# Designing an antibody against phage tail sheath protein FI

Target, bacterial phage tail sheath protein FI: MDGNSQDWRYVSVRRTMTFLEQSVKLAARQYIFSPNTSDTWLAVKSMITSFLMGVWRSGGLQGSSPADAFQVNVGLGSTMTADDVLNGYLRVSVLVATVRPAEFLVIMFQQEQAKSA

Starting antibody Fv, numbered sequentially along each chain: VH: EVQLVESGGGVVQPGRSLRLSCAASGFTFSITNMHWVRQAPGKGLEWVAVIFQNPSKKYYADSVKGRFTISRDNSKSTLYLQMNNLRAEDTAVYYCARELIEKRGNIYIIKPYFDYWGQGTLVTVSS VL: QSVLTQPPSVSAAPGQKVTISCSGSSSNIGRYDVSWYQQLPGTAPKLLIYDNNKRPSGIPDRFSGSKSGTSATLGITGLQTGDEADYYCGTLGSDGKTSVFGGGTKLTVL

The two are predicted to dock like this:
Amino acid sequence: MDGNSQDWRYVSVRRTMTFLEQSVKLAARQYIFSPNTSDTWLAVKSMITSFLMGVWRSGGLQGSSPADAFQVNVGLGSTMTADDVLNGYLRVSVLVATVRPAEFLVIMFQQEQAKSA
Amino acid sequence: EVQLVESGGGVVQPGRSLRLSCAASGFTFSITNMHWVRQAPGKGLEWVAVIFQNPSKKYYADSVKGRFTISRDNSKSTLYLQMNNLRAEDTAVYYCARELIEKRGNIYIIKPYFDYWGQGTLVTVSS
Amino acid sequence: QSVLTQPPSVSAAPGQKVTISCSGSSSNIGRYDVSWYQQLPGTAPKLLIYDNNKRPSGIPDRFSGSKSGTSATLGITGLQTGDEADYYCGTLGSDGKTSVFGGGTKLTVL
Repeated sequence: MDGNSQDWRYVSVRRTMTFLEQSVKLAARQYIFSPNTSDTWLAVKSMITSFLMGVWRSGGLQGSSPADAFQVNVGLGSTMTADDVLNGYLRVSVLVATVRPAEFLVIMFQQEQAKSA
Repeated sequence: EVQLVESGGGVVQPGRSLRLSCAASGFTFSITNMHWVRQAPGKGLEWVAVIFQNPSKKYYADSVKGRFTISRDNSKSTLYLQMNNLRAEDTAVYYCARELIEKRGNIYIIKPYFDYWGQGTLVTVSS
Repeated sequence: QSVLTQPPSVSAAPGQKVTISCSGSSSNIGRYDVSWYQQLPGTAPKLLIYDNNKRPSGIPDRFSGSKSGTSATLGITGLQTGDEADYYCGTLGSDGKTSVFGGGTKLTVL
């Protein structure tokens, strides 16, 4: 992370991470007034997955296949407990592979749904 | 504070089964890979198995393939090890361990090193 | 099975310096970064070094790590009697998905 010969590569990785974080936030906010149910979670997951597929195809992510490059989780038993859902929380995790083997970046985003359950 | 607490160890006869549990708290369990590592009395550490945050991705040491199954329940923040057809060579203290999590704002970096370990549970396989 | 080789034991007097080696191959240490673990008697292992040379919070700077080629080294300066423990190196196996440990080194502080 702190090698001088790699400063420009590190800056590029940071811009990508900021872009992904902002994109996940914007995607989830489109559903802030939706019920906190599995239909909503599927919709959020699908939107973020489509976005990441586009980033991967343009060469913005590591991995020889989408399954190696990223993973999106939204759901009971994966990102949320039953208590989280009851309290109105929707939580998204996005995993992306880095250039380092077996190293992953995880973006964890959470919002409180309006008037859910 | 991160805690990992193993349970389910005991004395069993060869050929029998045991199921170990590891209760996790103090961190978001679902974002990292989880491991079992064992240590026979007076011996070194032996890596046993990993389950990824994608729980369909599981890998095992050759010494336990086909006999042990690792699993996880993210809703309970619990890691499991099902140990079938136990042998005397499986006698060890079994540790659960998590992969290192570095947090930067809303972003976590998961690295393949074991930054937290439980205190272990003893499995003794003897007639 | 990849084999990470460590000396079985090392010893030194309080205040001295010691190094512990970990030899692997091009398929493990030559490809992947190294971690080091301390196991005090009767306790679980504790992470000392990761990413070859980084210390987690709470690990004093008298512990250091390095990697060259297919070998890694743990250095301990200013030895204290409380450093008496077993030390293990670790890295990924050749597949990049499994983990392997060295055989361990018992440090005795005389």

All structures and binding effects here come from computation rather than measurement.

## Light-chain CDR1 and the heavy chain's first two loops

Problem: Characterise the predicted effect of light-chain D33W on binding.

Solution: Strongly unfavourable: predicted binding suffers badly. Asp33 forms a salt bridge with target Arg100, whereas the tryptophan candidate cannot be placed reliably on the target. Losing that charge pair is a likely cause.

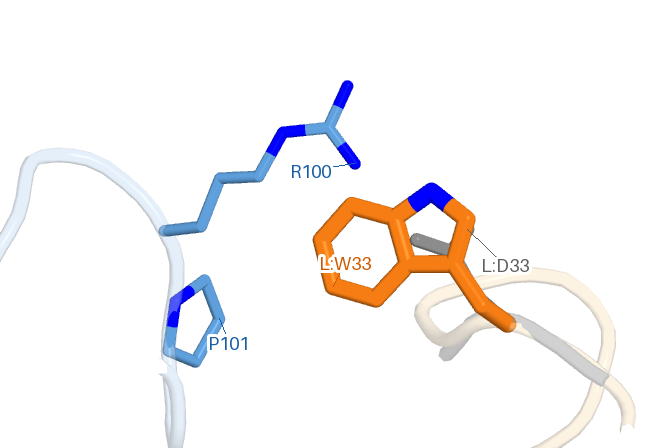
Light-chain D33W near target Arg100 and Pro101, with the old side chain gray, the new one orange and target residues blue. Throughout, dashed lines are the polar contacts of just the one model drawn; the description keeps to bonds found in a majority of the models.

Problem: Is heavy-chain F52Y expected to strengthen the antibody's hold?

Solution: Yes, predicted binding strengthens, and this candidate becomes the parent sequence. Both rings in turn rest against target Phe104. Tyrosine adds a hydroxyl but no new partner, so the contacts leave the gain unexplained.

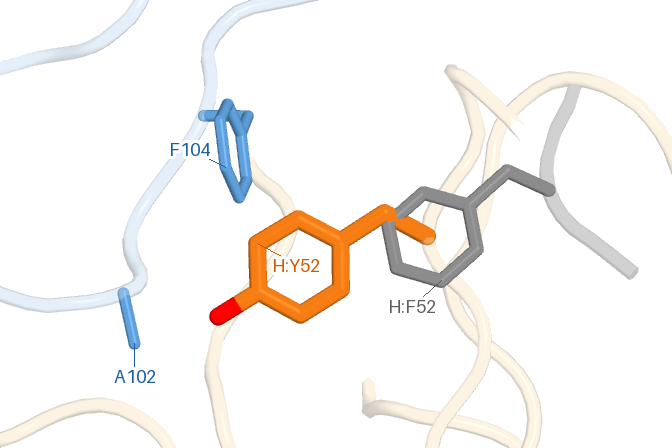
Heavy-chain F52Y with target Ala102 and Phe104.

Problem: After heavy-chain Q53D and N106T, does predicted binding go down?

Solution: Yes, it goes down. In CDR2, Asp53 keeps glutamine's contact with target Leu95 and adds a hydrogen bond to target Asn73. In CDR3, however, Thr106 loses asparagine's hydrogen bonds to target Glu21 and the Met108 backbone. That loss may outweigh the gains, though neither mutation is tested alone.

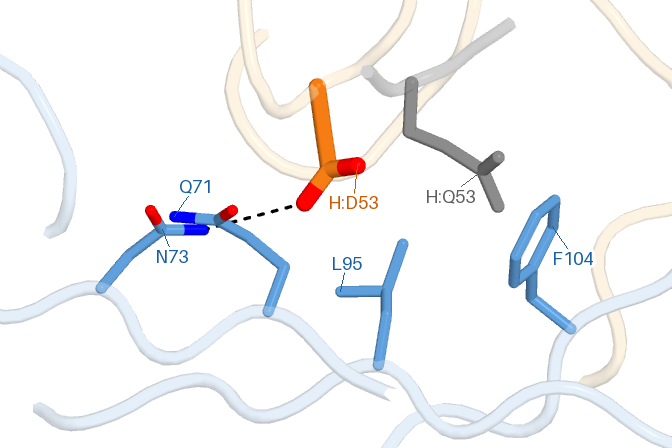
Heavy-chain Q53D with target Gln71, Asn73, Leu95 and Phe104.

Problem: True or false: with heavy-chain N33D and Y52H, the antibody is predicted to bind less well than the parent sequence.

Solution: True, it is expected to bind less well. Residue 33 only grazes target Phe104 before and after, and His52 meets that ring as tyrosine did. A negative charge or a smaller ring may suit this hydrophobic neighbour poorly, but the contacts do not settle it.

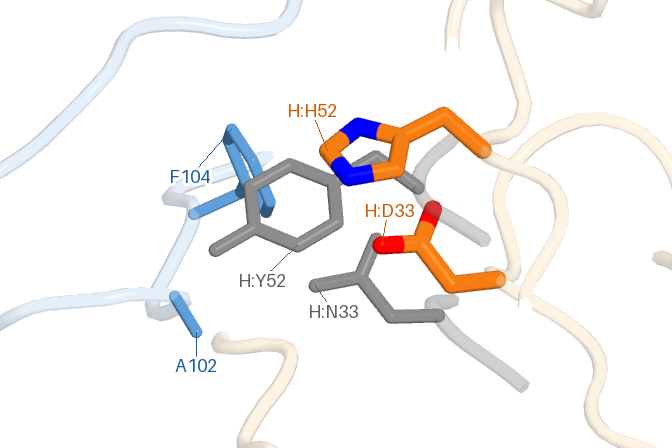
Heavy-chain N33D and Y52H with target Ala102 and Phe104.

## Heavy-chain CDR3 and the target strand

Problem: Going by the predictions, would I regret ordering heavy-chain Y108W with I110H?

Solution: Probably; predicted binding gets much worse. In the parent sequence, Tyr108 and Ile110 make backbone hydrogen bonds with target Val106 and Phe104, pairing like neighbouring strands. Tyr108 also lies against target Met108, and Ile110 against Phe104 and Val106. The candidate has no dependable bound structure, and this pair alone cannot show which mutation is responsible.

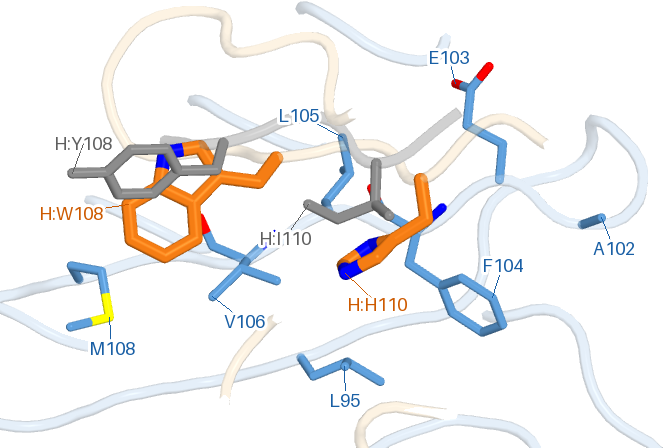
Heavy-chain Y108W and I110H overlaid on the parent's pose, with target Phe104, Val106 and Met108.

Problem: Characterise the predicted effect of heavy-chain I110H alone.

Solution: Strongly unfavourable: modelled binding falls sharply. Again no reliable complex emerges, so this mutation is enough to account for the previous result. A polar ring probably fits badly where isoleucine sits against target Phe104 and Val106.

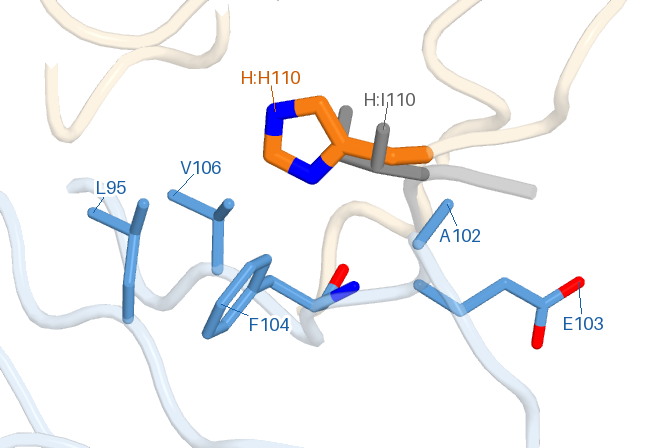
Heavy-chain I110H with target Leu95, Phe104 and Val106.

Problem: Is heavy-chain I109R expected to tighten binding?

Solution: No, predicted binding stays roughly level, and the parent sequence is kept. Arginine retains isoleucine's contacts with target Glu103 and Leu105 and forms a salt bridge with Glu103. It gives up target Met17, while heavy-chain Ile107 loses target Glu21, so gains and losses may cancel.

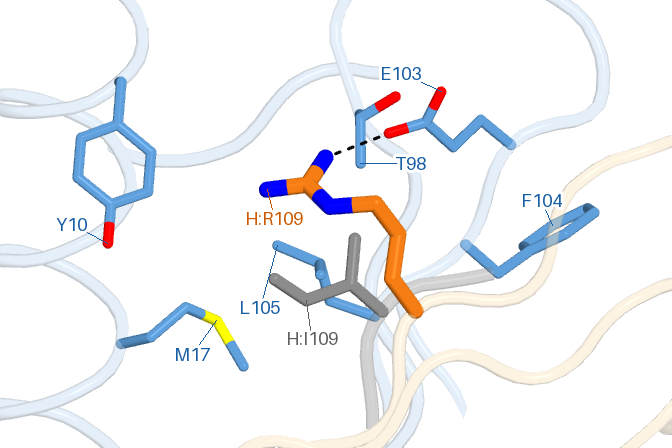
Heavy-chain I109R with target Met17, Glu103 and Leu105.

Problem: Does predicted binding drop after heavy-chain Y108I and K111R?

Solution: Yes, steeply. Ile108 keeps the backbone bond to target Val106, but its side chain meets Val106 instead of Met108. Arg111, like lysine, touches target Glu103 and sits near the like-charged Arg100. Heavy-chain Asn106 loses its backbone bond to target Met108, and heavy-chain Ile107 its contact with Glu21. The loop may be seated less well, through either mutation.

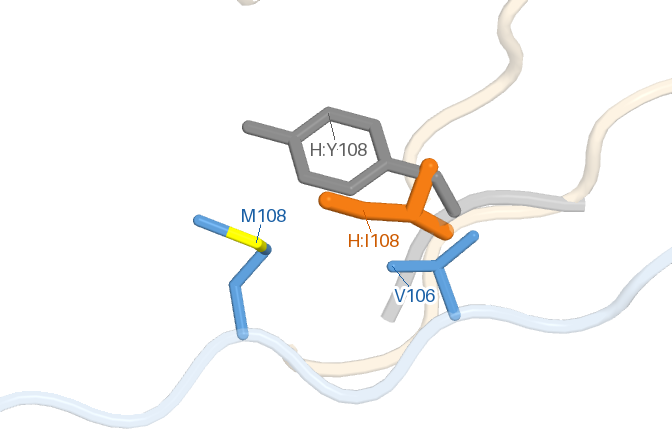
Heavy-chain Y108I with target Val106 and Met108.

Problem: True or false: heavy-chain R104N with P112E is predicted to bind less well than the parent sequence.

Solution: True, and by a wide predicted margin. Asn104 loses arginine's slight contact with target Met17. Glu112 trades proline's packing on target Ala102 for a salt bridge with Arg100, and heavy-chain Tyr52 comes away from target Phe104. Proline's rigidity may help shape the loop, although its role is not isolated.

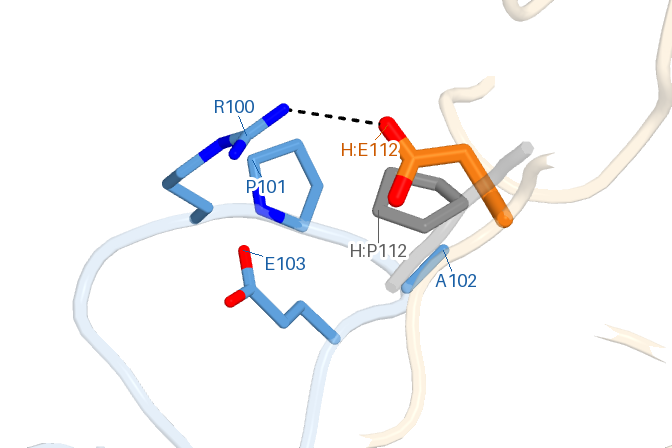
Heavy-chain P112E with target Arg100, Pro101, Ala102 and Glu103.

## The target's helix and adjoining strand

Problem: Would the predictions make me regret ordering heavy-chain Y52R with R104Y?

Solution: No, predicted binding improves, and both mutations enter the parent sequence. Arg52 still lies against target Phe104, so that contact does not require a ring. Where Arg104 merely brushed target Met17, Tyr104 packs against both Arg14 and Met17 on the helix. Fuller coverage there plausibly helps, but the credit belongs to the pair.

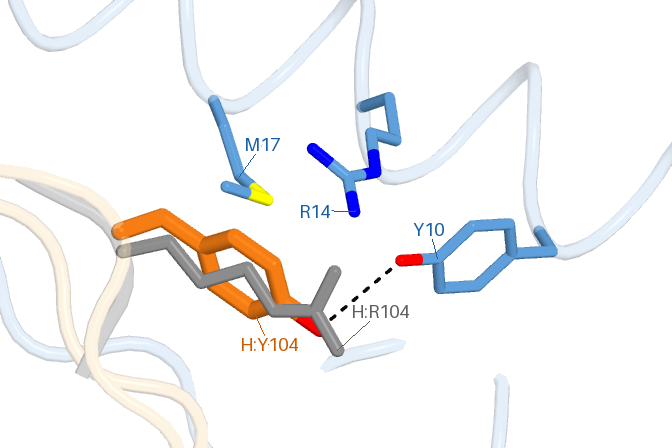
Heavy-chain R104Y with target Tyr10, Arg14 and Met17.

Problem: Characterise the predicted effect of heavy-chain I110V.

Solution: Neutral: predicted binding is essentially unaltered, and isoleucine stays. Valine keeps the backbone bond to target Phe104 but loses the side-chain packing there. Set beside histidine, this suggests that a compact, branched, nonpolar residue matters more than that particular contact.

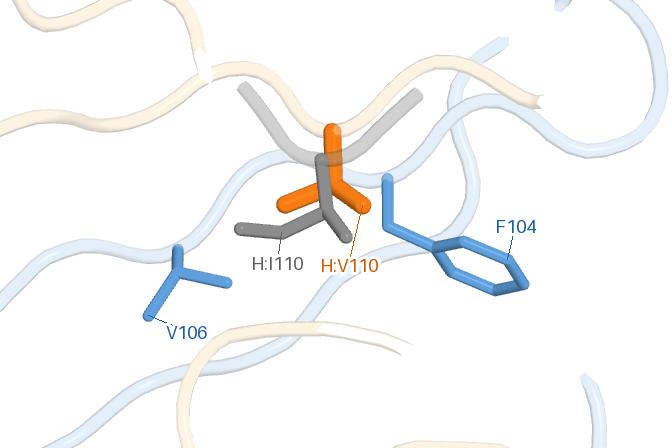
Heavy-chain I110V with target Phe104 and Val106.

Problem: Are heavy-chain I107W and I109R together expected to strengthen binding?

Solution: Yes, predicted binding strengthens, and both are carried forward. Ile107 touches target Met17, Glu21 and Leu105; tryptophan also reaches target Leu20, Val106 and Ile107, spanning helix and strand. Arg109 leaves Met17 for Leu105 and a salt bridge with Glu103. Heavy-chain Asn106 and Tyr108 lose their contacts with target Met108, while framework Ser75 gains a backbone bond to target Gly77.

I109R alone was neutral in an earlier parent sequence, so the broad indole on this largely hydrophobic surface is the likelier contributor, though I107W is not tested separately.

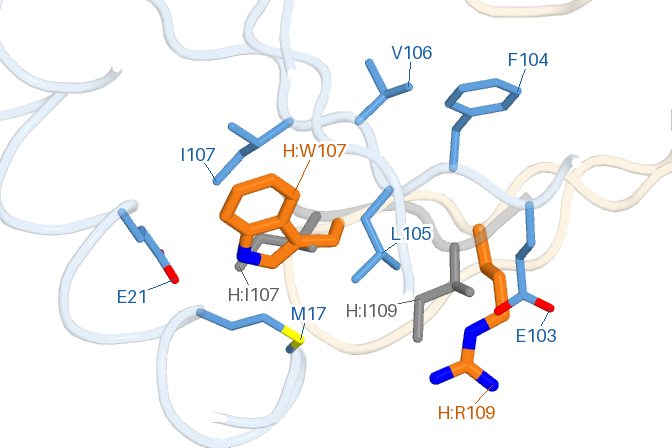
Heavy-chain I107W and I109R with target Met17, Glu21, Glu103, Leu105, Val106 and Ile107.

## Around the target's Arg100 loop and Phe104

Problem: Does light-chain Y32H lower predicted binding?

Solution: No, it stays about level, and tyrosine is retained. Histidine rests on target Pro101 as tyrosine does, suggesting that either flat ring serves.

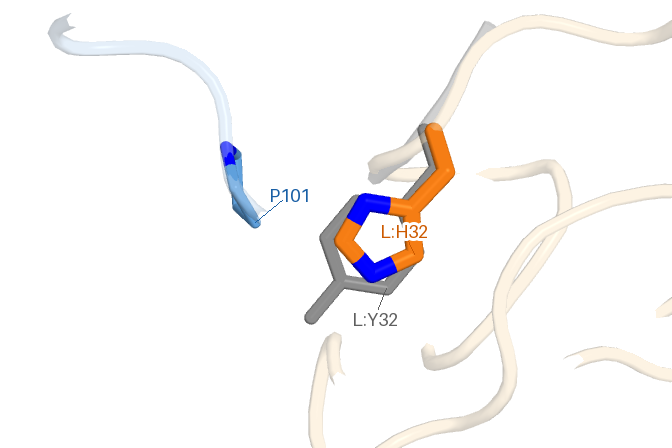
Light-chain Y32H with target Pro101.

Problem: True or false: combining heavy-chain I110V with light-chain Y32H weakens predicted binding.

Solution: False; it is expected to bind about as well, and the parent sequence stands. The backbone bond from residue 110 to target Phe104 survives, as does the contact between residue 32 and target Pro101.

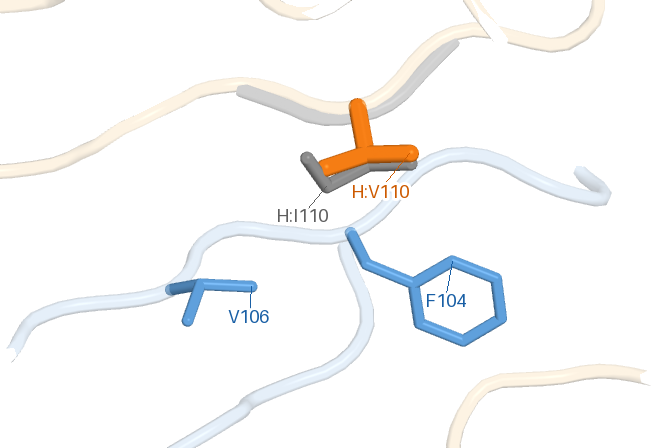
Heavy-chain I110V with target Phe104 and Val106.

Problem: On predicted binding, is heavy-chain Q53F with light-chain D33W an order I would regret?

Solution: Probably; predicted binding gets worse. Phe53 extends glutamine's contact with target Leu95 to Gln71 and Phe104. Trp33 lies against target Arg100 but cannot replace aspartate's salt bridge. Given the earlier D33W result, the missing charge is the likelier cause.

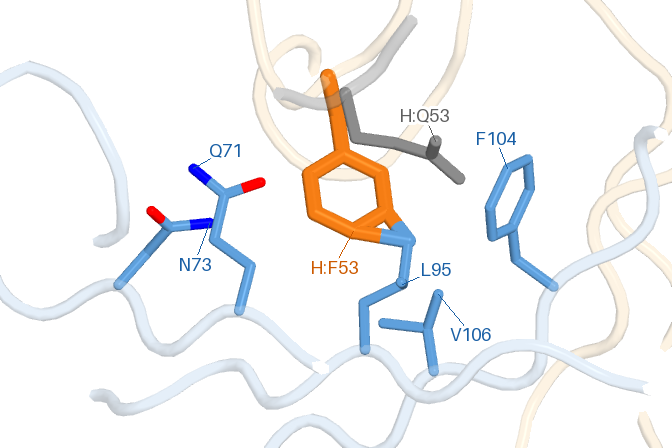
Heavy-chain Q53F with target Gln71, Leu95 and Phe104.

## What the target asks of a binder

The best design carries heavy-chain F52R, R104Y, I107W and I109R, and is predicted to bind far better than the starting antibody.

Final sequence: VH: EVQLVESGGGVVQPGRSLRLSCAASGFTFSITNMHWVRQAPGKGLEWVAVIRQNPSKKYYADSVKGRFTISRDNSKSTLYLQMNNLRAEDTAVYYCARELIEKYGNWYRIKPYFDYWGQGTLVTVSS VL: QSVLTQPPSVSAAPGQKVTISCSGSSSNIGRYDVSWYQQLPGTAPKLLIYDNNKRPSGIPDRFSGSKSGTSATLGITGLQTGDEADYYCGTLGSDGKTSVFGGGTKLTVL

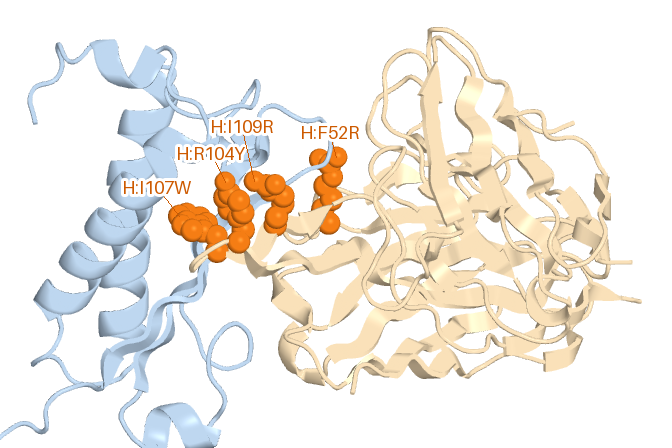
The final complex, with the target pale blue, the antibody pale orange and side chains that differ from the start as orange spheres.

The predictions favour a heavy-chain CDR3 whose residues 108 and 110 pair with the backbone of target Val106 and Phe104. Position 110 suits isoleucine or valine. Alongside, the favoured combination is tryptophan at 107 between helix and strand, tyrosine at 104, and arginine at 109 facing target Glu103. Heavy-chain 52 covers target Phe104, with tyrosine preferred to phenylalanine and arginine also accommodated. On the light chain, the predictions favour aspartate at 33 opposite target Arg100, and either tyrosine or histidine at 32 against Pro101.

The clearest things to avoid are histidine at heavy-chain 110 and tryptophan at light-chain 33. Heavy-chain Asn106, Tyr108, Lys111 and Pro112 are safest kept, although the evidence comes only from paired mutations. An added salt bridge or hydrogen bond is no guarantee of better predicted binding when existing contacts are lost with it.